Student: What surface does the binder cover on this target, a GNAT family N-acetyltransferase from Bacillota?

The target sequence is MNYEIRKVDEQNSKDVLELCVSEGQRGFIESPAECLKDAEEWPEFRPVGLYVDGRLVGFAMYGALLDSGGGRNLWMDRLLIDVRFQRQGYGRRFTELLIERMLSEYGEQPIYLSVYADNIGAIRLYENLGFVFIHEYDSDGEMIFRKSF

The starting nanobody is QVQLVESGGGLVQPGGSLRLSCAASGFEGVFDKMRAVGWFRQAPGQGLEAVAAITKYGDITYYADSVKGRFTISRDNSKNTLYLQMNSLRAEDTAVYYCAAVRRRLRFIGGPYKYWGQGTLVTVSS

Backbone model:
Amino acid sequence: MNYEIRKVDEQNSKDVLELCVSEGQRGFIESPAECLKDAEEWPEFRPVGLYVDGRLVGFAMYGALLDSGGGRNLWMDRLLIDVRFQRQGYGRRFTELLIERMLSEYGEQPIYLSVYADNIGAIRLYENLGFVFIHEYDSDGEMIFRKSF
Amino acid sequence: QVQLVESGGGLVQPGGSLRLSCAASGFEGVFDKMRAVGWFRQAPGQGLEAVAAITKYGDITYYADSVKGRFTISRDNSKNTLYLQMNSLRAEDTAVYYCAAVRRRLRFIGGPYKYWGQGTLVTVSS
């Protein structure tokens, strides 16, 4: 299995826009189209395609986002695997690879993400990877988790 | 395009109150599309400070520690208007106050926000 993370550009943006998740994965999940608009507006966002053996299987977006104190926090802002490729371990594998990429790009520092409380599978995955609930919630009511190094 | 216009600024004595308003325009139901709206301020010689934010349905509010218990954020989506009730005002609340809005969720109170007003001056002085 050859795993790759590639920047989103004109060569792959159409394929990224066609990625989808199952109906049961939240009515309020931001689409790849919404994320790409955010990346045009805020240059700190890093939209990426997730590839297995040269085939696009998912999308992620990360970046160092402004906090209320004028500093920046490193966020895994979005991670999705297309419904056709789910339940094959790609979510875990790409989370690990994204962590490595983010630390290489930004230097060693805590990584943040958020997840809905009823997404038990994702919570277990993130806890197994060393993410800890910090008892804070984002504006959509998602639980905020942090991984320290 | 989305426009935000603040009003209600002015001169007030310490301990007094002001109510700021922010009117949104651009299309029908513009605030219904904003997942968060908030207030920021900038005092002379200082950086921009997040003051308060409120989610689309008003079910979640955020306040800076410096204003908790004194300021109340609210929104009226039917009027496309955001409010900031400021009570027990202090000299350190003197600033230009900005309304801000965004279609995406906030990670913390500080942003990022997309749409910004031009500001309204609040002066707290004897």

Tutor: It covers an acidic patch of helix, strand and loop, interspersed with aromatic side chains. All structures and binding effects here are computed estimates, untested by experiment. Numbering is sequential along each chain and follows no antibody scheme.

Initially, binder Arg35 in CDR1 and Arg104, Arg105 and Arg107 in CDR3 form salt bridges with target carboxylates.

Student: How does the opening round, F108I, fare?

Tutor: It is far superior by the score and becomes the incumbent, the design that further mutations build on. Binder Phe108 lay against target Trp75, Tyr112 and Ile144, whereas Ile108 meets target Asp138 and Ser139. The pose shifts: binder Arg105 takes over target Asp77 from binder Arg107, which now pairs with target Glu136. Binder Gly110 gains a backbone hydrogen bond with target Ser68. The smaller side chain may let the loop seat better.

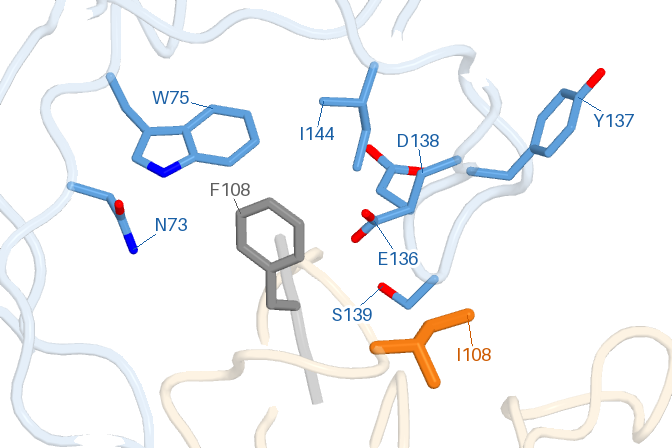
F108I is shown near target Trp75, Asp138 and Ser139, with the old side chain gray, the new one orange and target residues blue. The close-ups each come from a single predicted structure, whose polar contacts are dashed; the text counts only contacts that most of the models share.

Student: What about I108F/P112Q?

Tutor: That pair is far inferior by the score. Binder Ile108 rested on target Asp138 and Ser139, and binder Pro112 on target Trp42 and Leu65, but the variant cannot be placed reliably. Given the previous round, the returning phenylalanine is a plausible suspect.

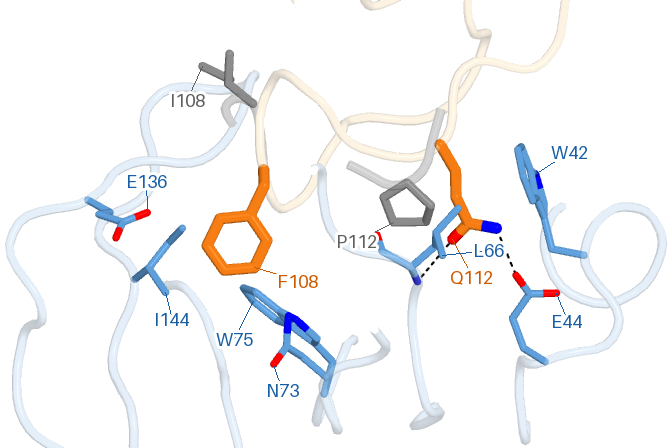
I108F/P112Q is shown with target Trp42, Leu66, Trp75 and Ile144.

Student: And R105Y?

Tutor: By the score it is far inferior, with no dependable pose. Binder Arg105 formed salt bridges with target Asp77, Asp138 and Glu142 and a hydrogen bond with target Ser114. Neutral tyrosine probably cannot satisfy that cluster of charges.

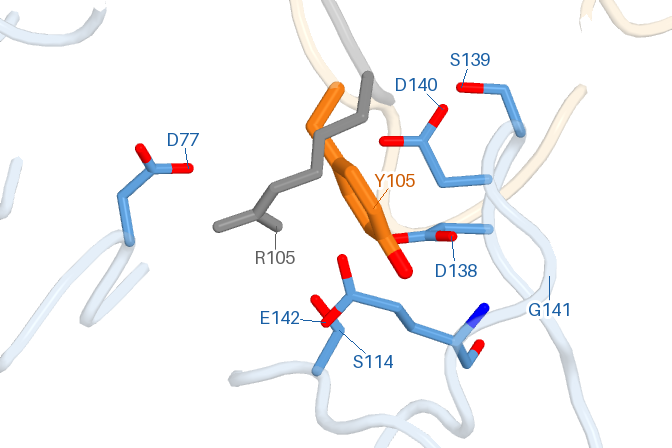
R105Y is laid onto the incumbent's pose near target Asp77, Asp138 and Glu142.

Student: What does R35Y do in CDR1?

Tutor: It too is far inferior by the score. Binder Arg35 paired with target Glu30 and Asp140, and with tyrosine the placement becomes uncertain. Positive charge seems to matter here as well.

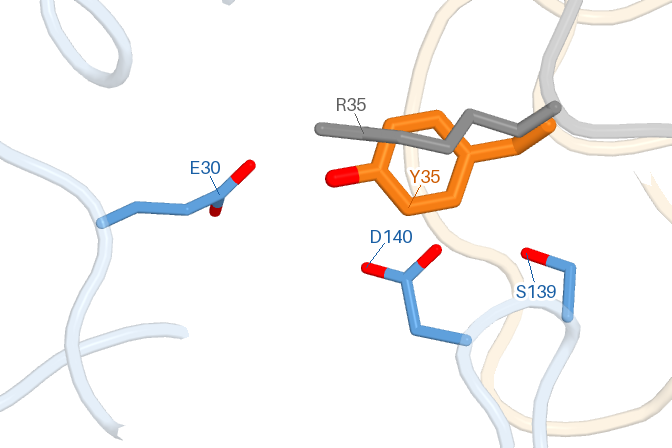
R35Y is laid onto the incumbent's pose near target Glu30 and Asp140.

Student: How does P112Q do alone?

Tutor: It is about level by the score, so proline stays. Glutamine keeps the contact with target Trp42 and trades target Leu65 for Leu66. Binder Arg107 gains a salt bridge to target Asp67 while binder Arg104 loses one to target Asp38, changes that may cancel.

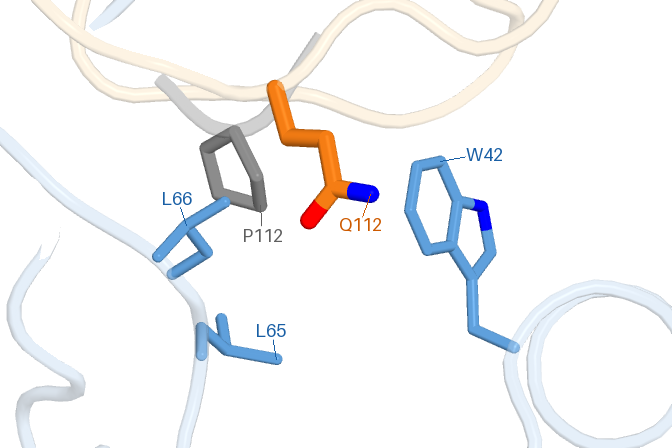
P112Q is shown with target Trp42, Leu65 and Leu66.

Student: What comes of I60F/L106V?

Tutor: The pair is superior by the score, and both mutations carry forward. In CDR2, binder Ile60 only grazed target Asp138 and Gly141, while Phe60 settles against that glycine. Binder Val106 keeps leucine's backbone hydrogen bonds to target Ser139, and binder Trp116 gains contact with target Ser68. Fuller packing may help, but neither mutation can be credited alone.

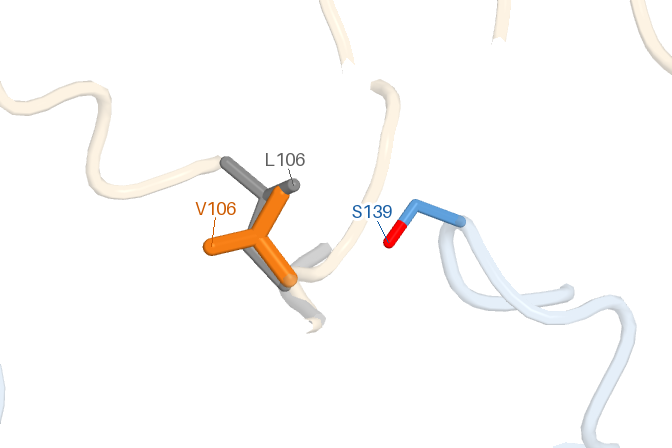
L106V is shown beside target Ser139.

Student: And P112Q on this incumbent?

Tutor: Here it is inferior by the score and is dropped. Glutamine again trades target Leu65 for Leu66, now hydrogen bonding to its backbone. However, binder Phe60 and Arg105 lose their packing against target Gly141 and Asp138, respectively, and binder Gly110 loses a hydrogen bond to target Ser68. Those losses may outweigh the new bond.

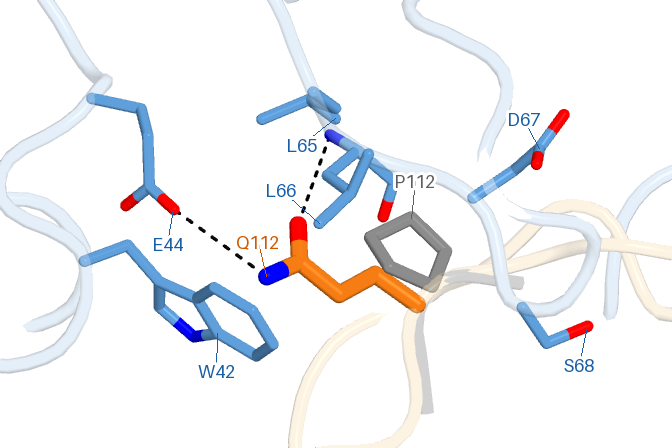
P112Q is shown with target Trp42, Leu65, Leu66 and Ser68.

Student: What happens with G110P?

Tutor: Superior by the score, it joins the incumbent. Proline preserves glycine's hydrogen bonds with target Ser68 and adds contact with target Asp67. The backbone of binder Tyr113 also bonds to that serine, and binder Arg35 gains packing against target Asp140. Proline restricts backbone motion, so it may hold CDR3 in a suitable shape.

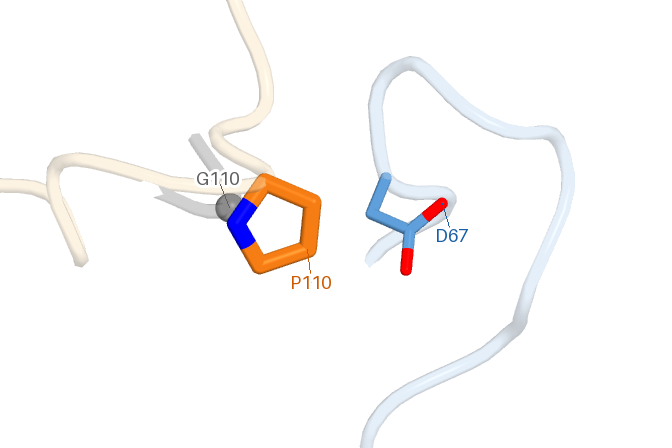
G110P is shown beside target Asp67.

Student: How about I108L/K114N?

Tutor: Together they are far inferior by the score. Leucine retains isoleucine's neighbors, target Asp138 and Ser139. Binder Lys114 lay against target Glu41 and Trp42; asparagine still touches the tryptophan and hydrogen bonds to the glutamate, but is uncharged. Binder Arg104 also loses packing against target Asp38. Lost charge or altered branching could be responsible, and this round cannot separate them.

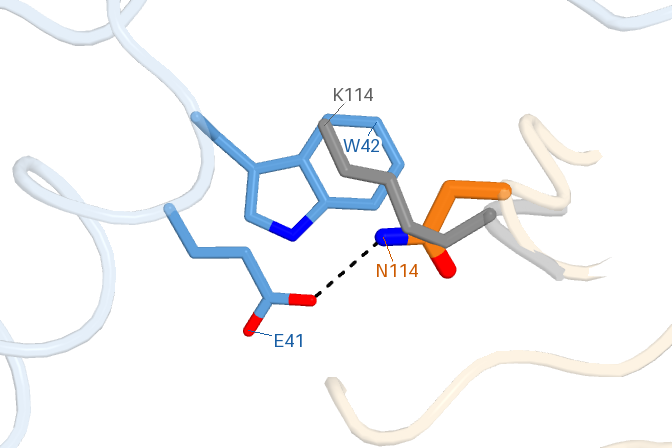
K114N is shown with target Glu41 and Trp42.

Student: And I109K?

Tutor: The result is far inferior by the score. Both isoleucine and lysine merely brush target Glu136, so the contacts do not explain it.

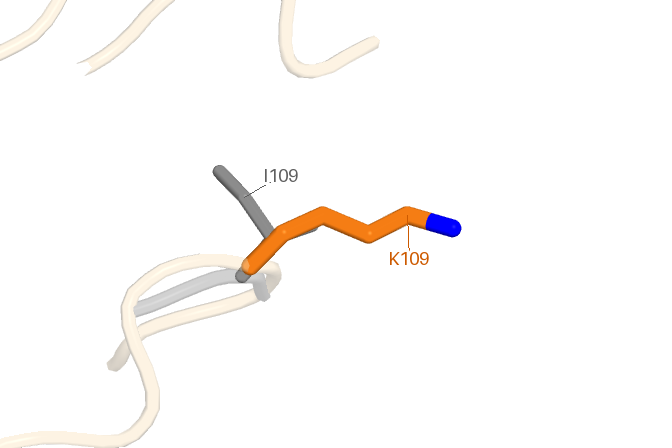
I109K is shown with no target residue close enough to draw.

Student: Where does F60L land?

Tutor: It roughly ties by the score, and phenylalanine stays. Binder Phe60 touches target Tyr137 and Gly141 in this incumbent, while leucine keeps only the tyrosine contact. An aromatic ring appears dispensable here.

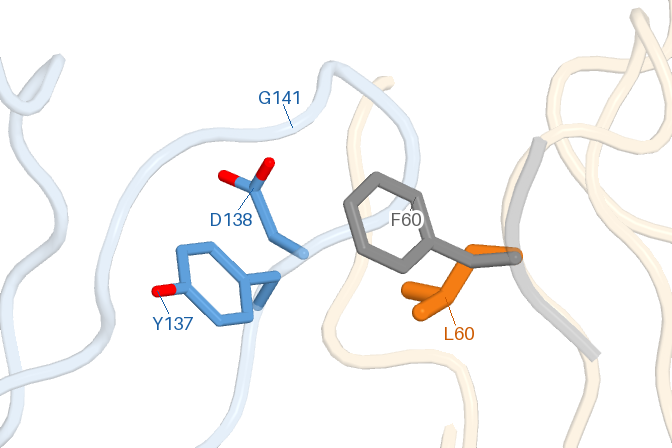
F60L is shown with target Tyr137, Asp138 and Gly141.

Student: What about R104Y?

Tutor: That mutation is far inferior by the score and leaves the pose unresolved. Binder Arg104 lay along target Trp42 and Phe45 while pairing with target Asp38 and Asp77. Tyrosine could offer packing, but presumably cannot replace the salt bridges.

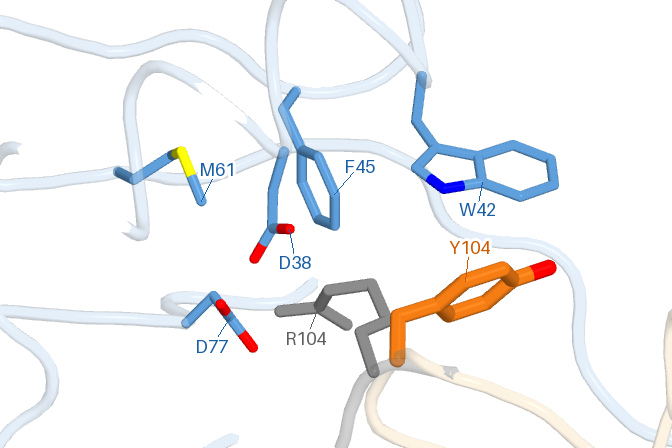
R104Y is laid onto the incumbent's pose near target Asp38, Trp42, Phe45 and Asp77.

Student: How does V106L/Y115W compare?

Tutor: By the score, it is far inferior. Binder Val106 made backbone hydrogen bonds to target Ser139, and binder Tyr115 hydrogen bonded to target Glu41; the variant has no trustworthy placement. Leucine was accommodated earlier, which casts suspicion on the bulky tryptophan without isolating it.

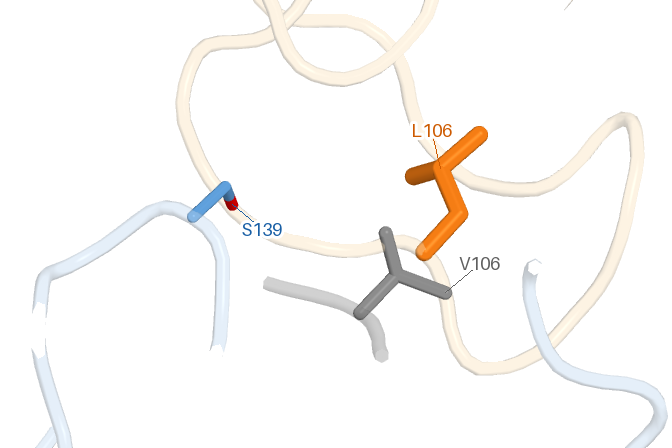
V106L is shown beside target Ser139.

Student: And Y113F?

Tutor: It proves far inferior by the score, and no reliable pose emerges. Binder Tyr113 bonded to target Ser68 through its backbone, which phenylalanine shares, so that contact does not explain the cost of removing the hydroxyl.

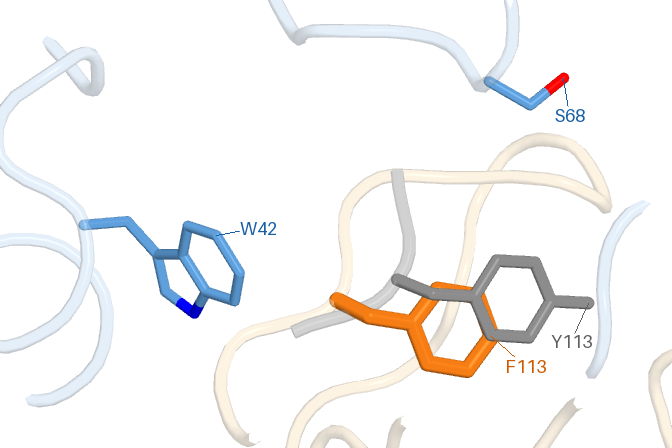
Y113F is shown with target Trp42 and Ser68.

Student: What does P112Q do with binder Pro110 present?

Tutor: Now it is superior by the score and is kept. Proline's packing against target Trp42 and Leu65 gives way to a hydrogen bond with the backbone of target Leu66. Binder Thr55 and Phe60 gain contact with target Asp140, and binder Val106 with target Trp42. Binder Arg35, Phe40 and Thr55 lose packing against target Asp140, Ser68 and Ser139, respectively. Only G110P distinguishes this from the previous P112Q variant, so one proline may steady the loop enough to free the other position.

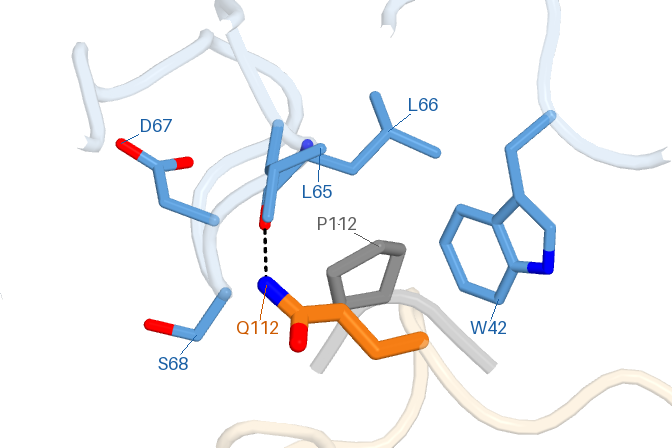
P112Q is shown with target Trp42, Leu65, Leu66 and Asp67.

Student: Which design is best overall?

Tutor: The one carrying I60F/L106V/F108I/G110P/P112Q. It is far superior to the start by the score, and its interface is predicted with confidence.

Its sequence is QVQLVESGGGLVQPGGSLRLSCAASGFEGVFDKMRAVGWFRQAPGQGLEAVAAITKYGDFTYYADSVKGRFTISRDNSKNTLYLQMNSLRAEDTAVYYCAAVRRRVRIIPGQYKYWGQGTLVTVSS

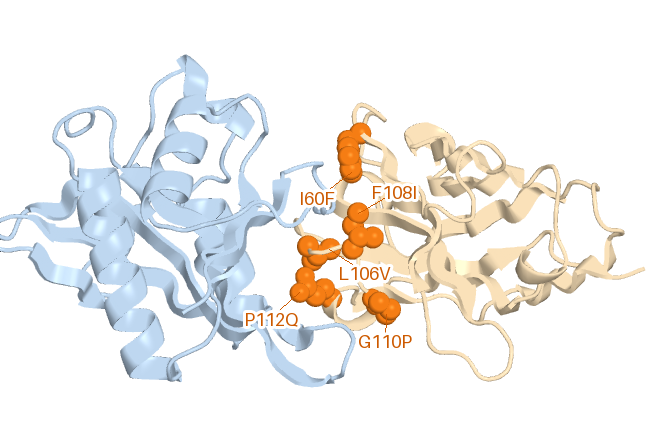
The final complex shows the target in pale blue, the binder in pale orange and side chains differing from the start as orange spheres.

Student: So what does this target want from a binder?

Tutor: The predictions favor arginines at binder positions 35, 104 and 105, facing acids that include target Asp140, Asp38 and Asp77. Binder Arg107 adds a salt bridge to target Glu136, and the backbone at binder position 106 bonds to target Ser139.

Around this charged core, they favor a binder with isoleucine over phenylalanine at 108, proline at 110 and a hydrophobic residue such as phenylalanine or leucine at 60. Glutamine at 112 helps only in the design with Pro110.

They disfavor tyrosine in place of the first three arginines, lysine at binder position 109, phenylalanine at 113, and the pairs I108L/K114N and V106L/Y115W.